# Redesigning a nanobody against a *Streptomyces* KOW domain-containing protein

The target is a KOW domain-containing protein from *Streptomyces*, and the sequence shown may be one domain of it. The binder is a nanobody. Both chains are numbered sequentially as shown, not by an antibody scheme.

Target: MVGLITAGAVDAHLPLLTRTIQQRHRQVREKDAQRAMAAVPLGARVRINRTAVPQYLRGTTGTVTGFTGRKVEILLDRSHGRCGSCLVRVGPLSVDVLDPG

Starting nanobody: QVQLVESGGGLVQPRGSLRLSCAASGFIFSFIAMSWYRQAPGKEREMVSTIFIRFPRTNYSDSVKGRFTISRDNAKNTVYLHMNSLKPEDTAVYYCNAASDDENPWGQGTQVTVSS

Predicted complex (target, then binder):
Amino acid sequence: MVGLITAGAVDAHLPLLTRTIQQRHRQVREKDAQRAMAAVPLGARVRINRTAVPQYLRGTTGTVTGFTGRKVEILLDRSHGRCGSCLVRVGPLSVDVLDPG
Amino acid sequence: QVQLVESGGGLVQPRGSLRLSCAASGFIFSFIAMSWYRQAPGKEREMVSTIFIRFPRTNYSDSVKGRFTISRDNAKNTVYLHMNSLKPEDTAVYYCNAASDDENPWGQGTQVTVSS
Repeated sequence: MVGLITAGAVDAHLPLLTRTIQQRHRQVREKDAQRAMAAVPLGARVRINRTAVPQYLRGTTGTVTGFTGRKVEILLDRSHGRCGSCLVRVGPLSVDVLDPG
Repeated sequence: QVQLVESGGGLVQPRGSLRLSCAASGFIFSFIAMSWYRQAPGKEREMVSTIFIRFPRTNYSDSVKGRFTISRDNAKNTVYLHMNSLKPEDTAVYYCNAASDDENPWGQGTQVTVSS
């Protein structure tokens, strides 16, 4: 497949190939997020990884307190930023389990 | 907004015990979790213990496991921290916190001082 694309053998099909690949990437990401969500038990000790937004959450630790929508709710070990809030929500791919419980 | 009031702090000798109380002005079943945090001078506030409101689960920091016990009395809307085998390192202001989607109130804190 890669060789055919590089050689220009499928140029007439590039718009379809692009859309198909993009759709498959979305499906894979959705499946990965579902698996990641299922792998995070309630009460687990976690670290928020480098994919998180906002940046100040990256590297912080806490305890999983619940799930809402497609997000993991985490009670942080420390207050962060100006909010004074210890409860945050992040996507499951932004959460690394340190101790499942 | 629910208000939290801590009490039970004081001066205690090493290896002593204290019970902290956190009384809530409202119904605690609306929260996800209630926690005790502490802050020593010059340090960041750190989690001590958490009790989940809707299921029987508790968590403790490694520094207090085996010495501290968190509990609650739903009828009194109160969460307790039973502190045993106290050390000078436990000297801090202890804060009660409740977490929910809508609000995350903090108490004003109660001072615990363990003499050295």

The structures, and every statement about how well a design binds, come from computational prediction; nothing here was measured at the bench.

## N to Y at position 59

Position 59 lies in CDR2. The starting nanobody had no reliable predicted placement on the target, so no contacts could be assigned to N59. This substitution exchanged a small polar amide for a large aromatic phenol.

The mutant ranked lower, and the starting sequence remained the template. Y59 did not produce a dependable placement either, so there were no contacts to explain the drop.

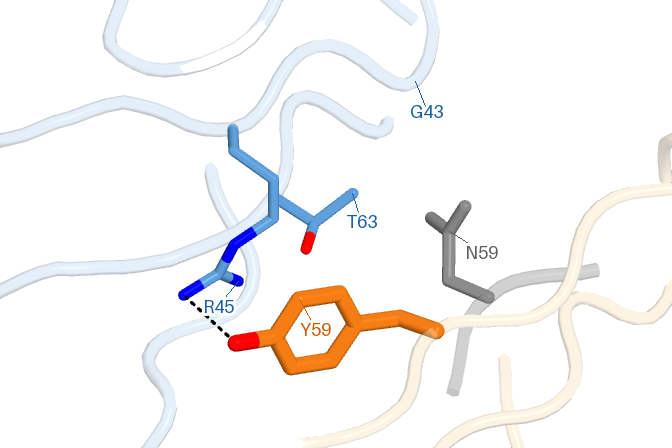
N to Y at position 59, near target residues G43, R45 and T63; the old side chain is gray, the new one orange and the target blue. These views use one predicted model apiece and draw its polar contacts as dashes; the text follows the consensus of the predictions, so the two can differ.

## A to I at position 99

A99 sits in CDR3, and it too had no assignable contacts in the template. Isoleucine is also nonpolar but considerably larger.

This mutant ranked higher and became the new template. The model now placed the nanobody with confidence, and I99 lay against the target's L75, a strand residue. The likely reason is that the larger nonpolar side chain offered L75 a surface that alanine was too small to provide.

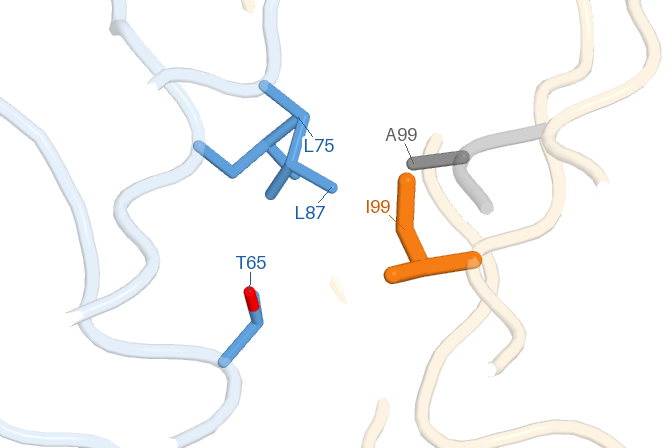
A to I at position 99, with target residues T65, L75 and L87.

## N to Y at position 59, with I99 in place

The same CDR2 substitution was now tested in a template with a defined interface. There, N59 rested against the target's R45 and hydrogen-bonded to its T63, both strand residues.

The mutant ranked far lower, and N59 was kept. The dependable placement disappeared, and both contacts went with it. Tyrosine's bulk may not have been tolerated in this particular setting.

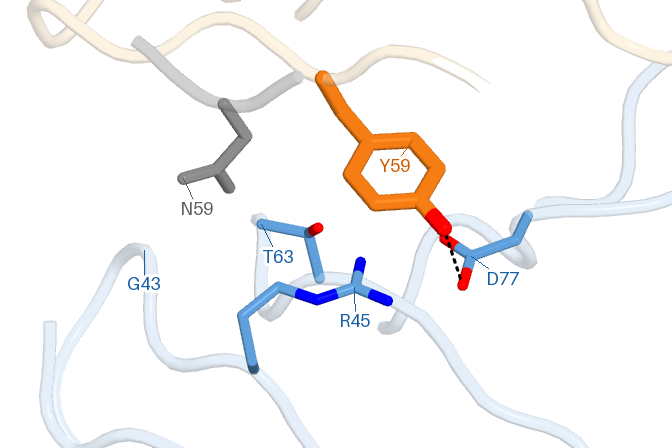
N to Y at position 59 in the I99 template, with target residues G43, R45, T63 and D77.

## T to S at position 50

T50, in CDR2, made only marginal contact with the target's L75. Serine keeps the hydroxyl but loses a methyl group.

Again the result ranked far lower, so T50 stayed. No reliable placement survived. Losing the methyl reduces nonpolar surface, but so slight a contact does not account for so large a fall.

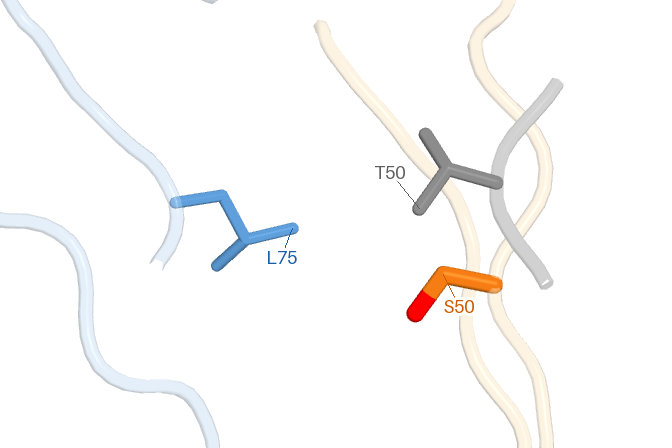
T to S at position 50, beside target residue L75.

## I to F at position 32

I32 belongs to CDR1 and just grazed the target's T65. Phenylalanine preserved the nonpolar character while adding an aromatic ring.

Far lower was the ranking here as well, and the template was unchanged. The model found no dependable placement for F32. The original contact was too weak to explain the size of the loss.

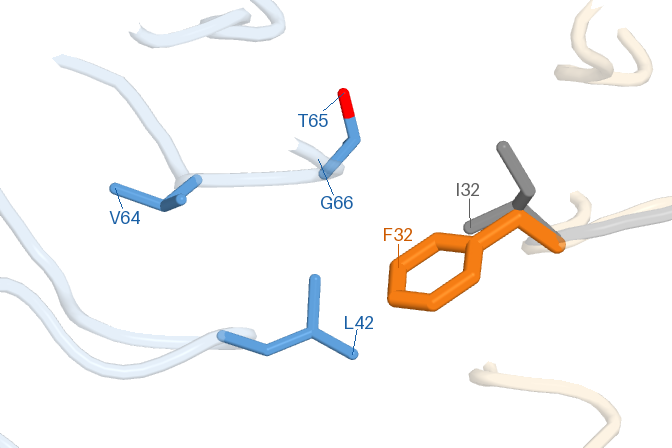
I to F at position 32, laid onto the earlier design's pose, with target residues L42, V64, T65 and G66.

## S to D at 35, F to Y at 52 and F to W at 55

Three substitutions were made together. S35, in CDR1, barely met the target's L75. In CDR2, F52 packed against the target's L42, G43 and T63, while F55 packed against L42.

The triple mutant ranked far lower and was not carried forward. All the listed contacts were lost with the confident placement. Aspartate may have been unwelcome near nonpolar L75, but the three effects cannot be separated.

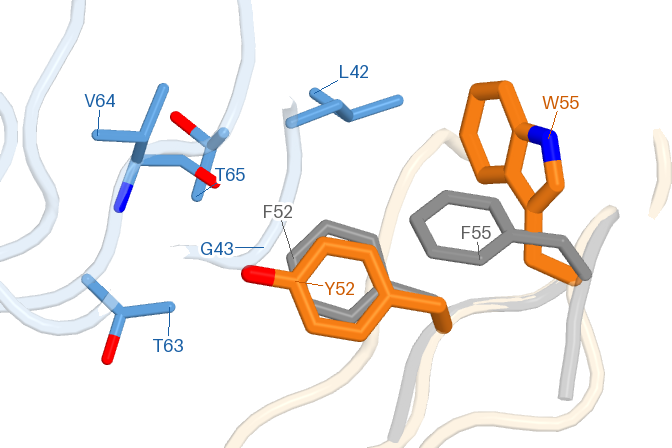
F to Y at position 52 and F to W at position 55, laid onto the earlier design's pose, with target residues L42, G43, T63, V64 and T65.

## T to W at 50, F to M at 52 and I to M at 99

This combination changed two CDR2 residues and one in CDR3. T50 touched the target's L75 lightly, F52 covered L42, G43 and T63, and I99 packed on L75.

It ranked far lower, leaving the template as before. None of the three new side chains had a reliable position. Methionine is nonpolar but lacks phenylalanine's aromatic ring, which may have mattered at position 52; the mutant does not isolate that effect.

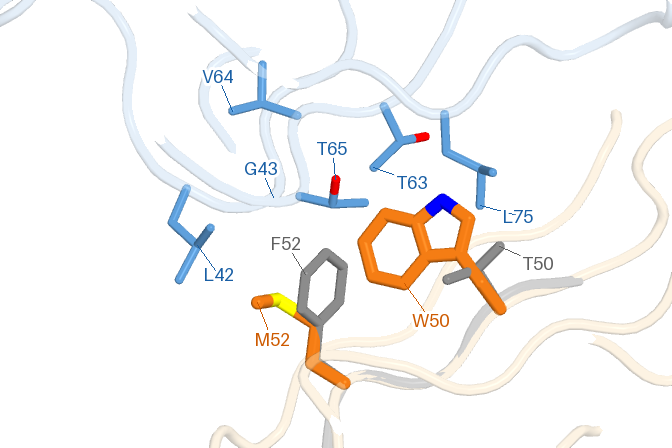
F to M at position 52 and T to W at position 50, laid onto the earlier design's pose, with target residues L42, G43, T63, V64, T65 and L75.

## R to F at position 57

R57, in CDR2, used its side chain to hydrogen-bond to the backbone of the target's G43, and it also packed against G101. Phenylalanine replaced a charged, polar side chain with a nonpolar ring.

The mutant ranked far lower, so R57 was retained. The confident placement was gone. Since phenylalanine's side chain cannot form that hydrogen bond, its loss is a plausible cause.

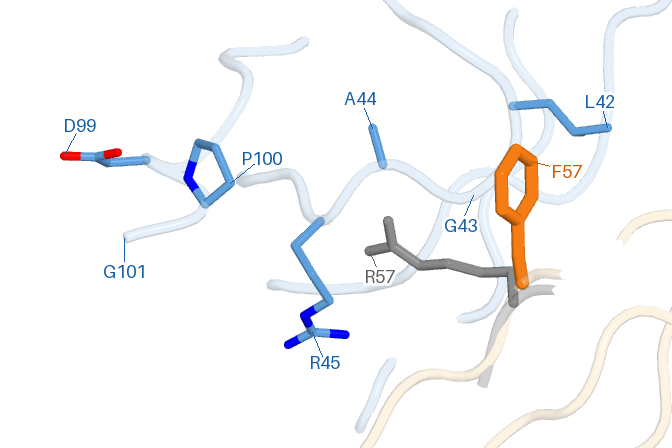
R to F at position 57, with target residues L42, G43, A44, R45, D99, P100 and G101.

## I to L at position 32

Attention returned to CDR1, where I32 still made only a faint contact with the target's T65. Leucine is the same size and equally nonpolar, but differently branched.

This mutant ranked lower, though the drop was smaller than with phenylalanine, and I32 stayed. No dependable placement emerged, and the contacts do not show why so mild a substitution was unfavorable.

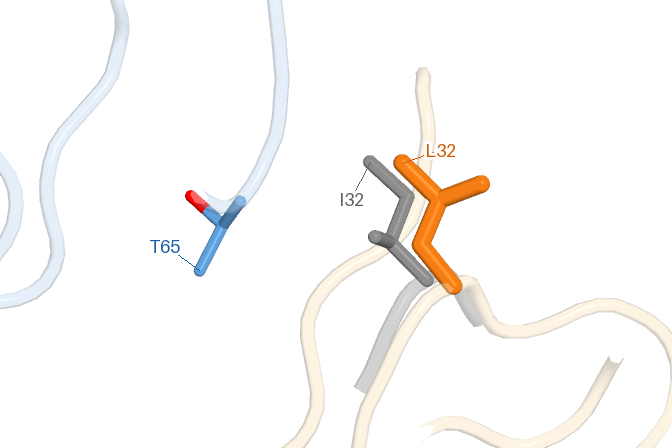
I to L at position 32, beside target residue T65.

## S to A at 35, R to E at 57 and N to S at 59

The CDR1 residue S35 had its marginal contact with the target's L75. In CDR2, R57 hydrogen-bonded to the G43 backbone and packed on G101, while N59 contacted R45 and hydrogen-bonded to T63.

Together the substitutions ranked far lower, and none was kept. The reliable placement was lost. Reversing the charge at position 57 may have contributed, in line with the earlier loss when R57 alone was replaced, but the other two changes could also have done harm.

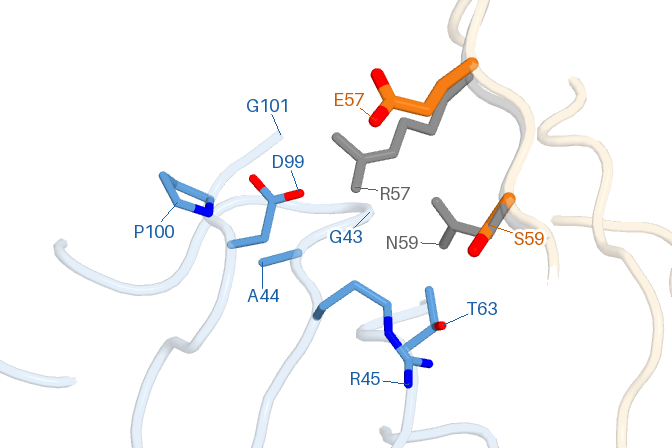
R to E at position 57 and N to S at position 59, laid onto the earlier design's pose, with target residues G43, A44, R45, T63, D99, P100 and G101.

## I to R at position 32

The template still had I32 in CDR1, brushing the target's T65. Arginine brought length and a positive charge in place of a compact nonpolar side chain.

This mutant ranked far higher and became the template. R32 formed a salt bridge with the target's E73, a strand residue, and N59 gained a hydrogen bond to the G43 backbone. Opposite charges probably account for much of the predicted gain; neither isoleucine, leucine nor phenylalanine could make that pairing.

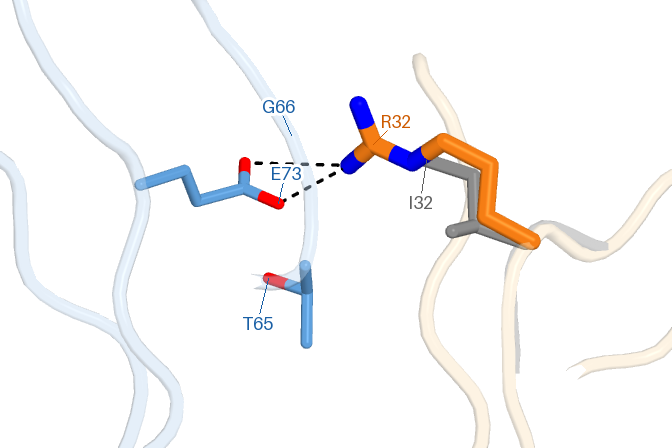
I to R at position 32, with target residues T65, G66 and E73.

## F to S at 29, T to L at 50 and N to Y at 59

F29, in CDR1, had no lasting contact with the target. In CDR2, T50 barely reached L75, while N59 packed on the target's R45 and hydrogen-bonded to T63 and the G43 backbone.

The triple mutant ranked higher and replaced the template. S29 remained without a lasting contact. L50 packed on T63, and Y59 both packed on and hydrogen-bonded to the target's R45. Elsewhere, the binder's M47 reached L75 and I99 reached T65. Added nonpolar surface at position 50 may have helped, but the gain belongs to the combination. Y59, unfavorable earlier, was now part of a better design, so its effect appears to depend on its surroundings.

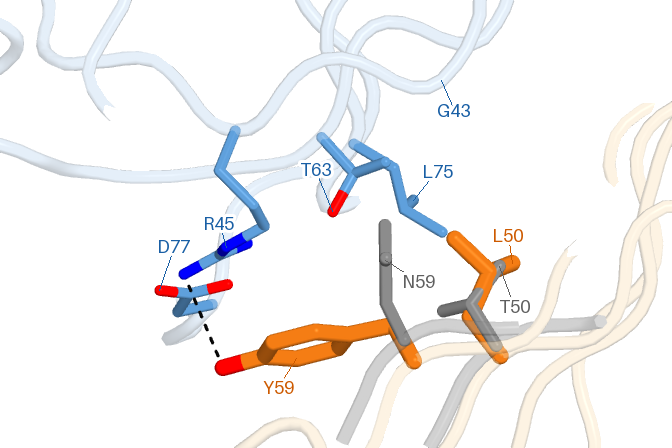
N to Y at position 59 and T to L at position 50, with target residues G43, R45, T63, L75 and D77.

## F to Y at 52, Y to E at 59 and N to D at 97

In the new template, F52 packed on the target's L42, G43, T63 and T65, and Y59 engaged R45. N97, in CDR3, scarcely touched L75.

The mutant ranked far lower and was dropped. The nanobody adopted a different placement: Y52 contacted T63, T65 and L75, E59 had no lasting contact, and D97 formed a salt bridge with the target's R82. That new charge pairing evidently did not compensate for the rest, though the responsible substitution cannot be identified.

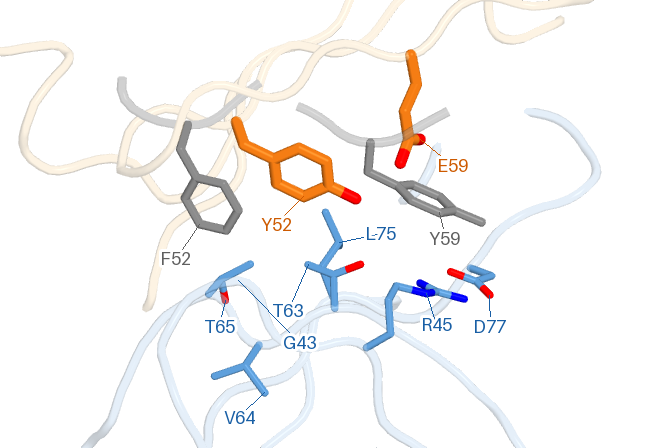
F to Y at position 52 and Y to E at position 59, with target residues G43, R45, T63, V64, T65, L75 and D77.

## L to F at position 50

L50 packed on the target's T63 from CDR2. Phenylalanine kept the nonpolar character but was larger and aromatic.

It ranked far lower, so L50 remained. F50 actually touched more of the target, reaching T63, T65 and L75. However, F52 lost its contact with T63, and R57 moved its hydrogen bond from the G43 backbone to that of L42. The bulkier ring may have disturbed its neighbors.

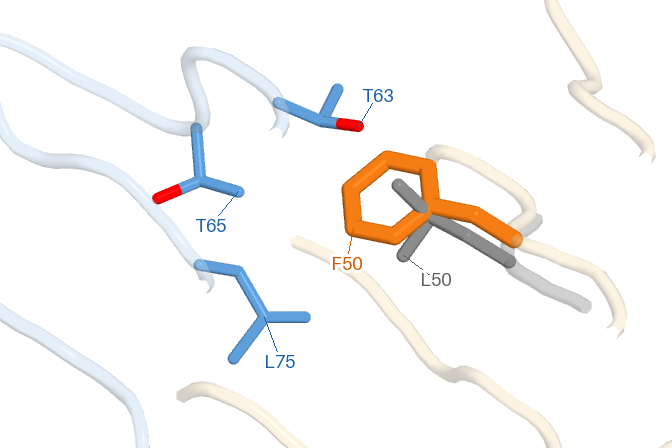
L to F at position 50, with target residues T63, T65 and L75.

## R to I at 32, L to T at 50 and R to F at 57

In the template, R32 paired with the target's E73 and hydrogen-bonded to the T65 backbone. L50 packed on T63, and R57 packed on G43 while hydrogen-bonding to its backbone.

This combination ranked far lower and was rejected. The confident placement vanished. Removing two positive charges probably hurt, since both arginines had made polar contacts, but the share due to each substitution is unknown.

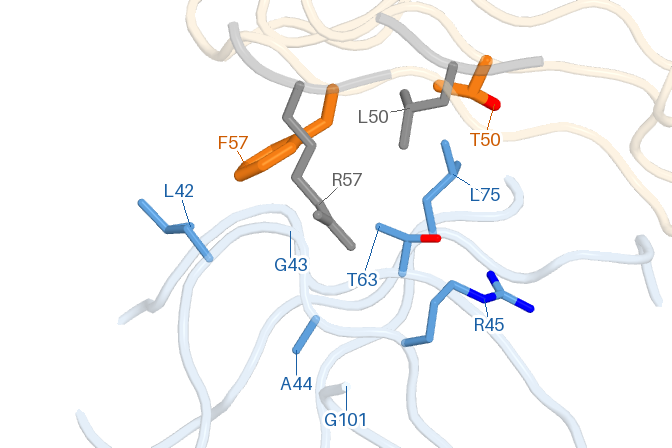
R to F at position 57 and L to T at position 50, with target residues L42, G43, A44, R45, T63, L75 and G101.

## F to P at position 52

F52, in CDR2, covered the target's L42, G43, T63 and T65. Proline is smaller, lacks the aromatic ring and restricts the backbone.

The mutant ranked far lower, and F52 was kept. P52 made no lasting contact, and R57 also lost its hydrogen bond to the G43 backbone. Loss of the broad aromatic surface is the likeliest explanation.

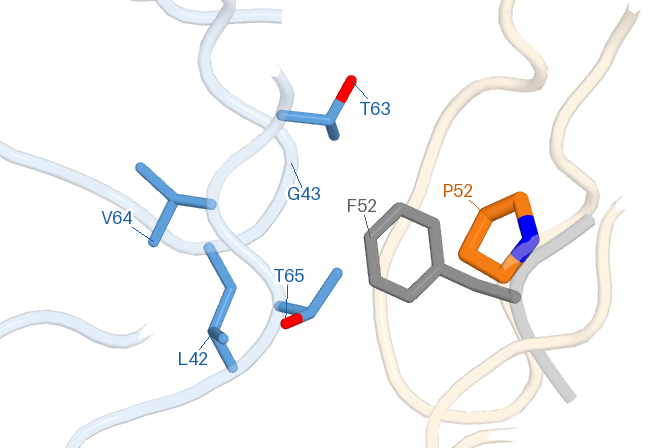
F to P at position 52, with target residues L42, G43, T63, V64 and T65.

## R to S at 32, F to M at 55 and Y to Q at 59

Here R32 had its salt bridge with E73 and hydrogen bond to the T65 backbone, F55 packed on L42, and Y59 packed on and hydrogen-bonded to the target's R45.

The result ranked far lower, and the template stood. S32 only grazed T65, M55 still packed on L42, and Q59 exchanged R45 for hydrogen bonds to T63 and the G43 backbone. R57 gained a hydrogen bond to the L42 backbone, while M47 lost L75. The missing charge pair with E73 is a reasonable suspect, but not an isolated cause.

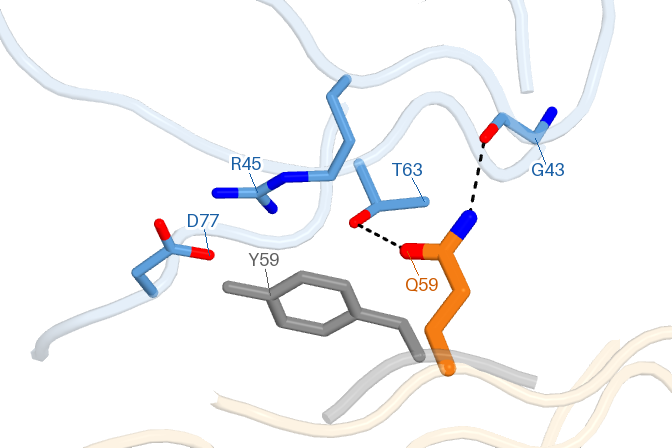
Y to Q at position 59, with target residues G43, R45, T63 and D77.

## The final design

The best design was the template carrying S29, R32, L50, Y59 and I99. It ranked far higher than the starting nanobody, with a confident predicted interface.

Final nanobody: QVQLVESGGGLVQPRGSLRLSCAASGFISSFRAMSWYRQAPGKEREMVSLIFIRFPRTYYSDSVKGRFTISRDNAKNTVYLHMNSLKPEDTAVYYCNAISDDENPWGQGTQVTVSS

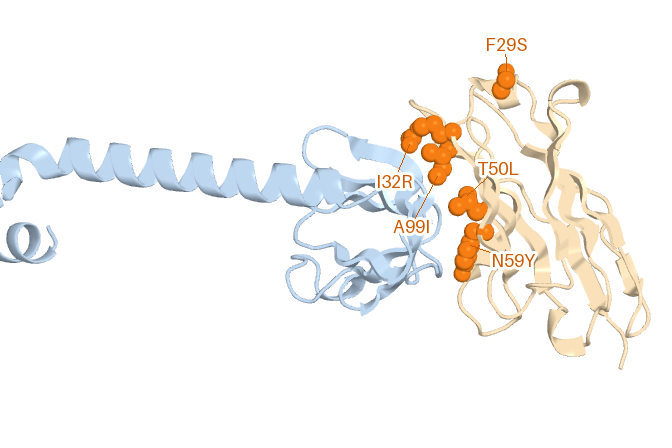
The whole final complex, with the target pale blue, the binder pale orange and the side chains that differ from the start shown as orange spheres.

## What this target wants from a binder

The predictions favor a nonpolar core bordered by well-placed charges. At position 99, isoleucine suited the target's L75 better than alanine, and in the final design it also met T65 and L87. Position 52 favored phenylalanine against L42, G43, T63 and T65: proline alone was strongly unfavorable, while tyrosine and methionine failed only in combinations.

Position 32 favored arginine, which can pair with E73; the nonpolar alternatives tested alone ranked below it. Position 57 also favored arginine, whose side chain bonds to the G43 backbone. Phenylalanine alone was costly there, and glutamate appeared only in a losing combination.

Position 50 calls for moderation. Leucine belonged to a successful combination, whereas serine in an earlier template and phenylalanine in the later one were each unfavorable. Position 59 depends on context: tyrosine lost ground alone but later formed part of the best design, contacting the target's R45.

The framework contributes as well. The binder's Y37 and M47 pack on L75, and its E46 forms a salt bridge with the target's R78. The predictions therefore favor preserving these contacts, avoiding the loss of the arginines at 32 and 57, and not assuming that a larger side chain or an extra contact will improve the whole interface.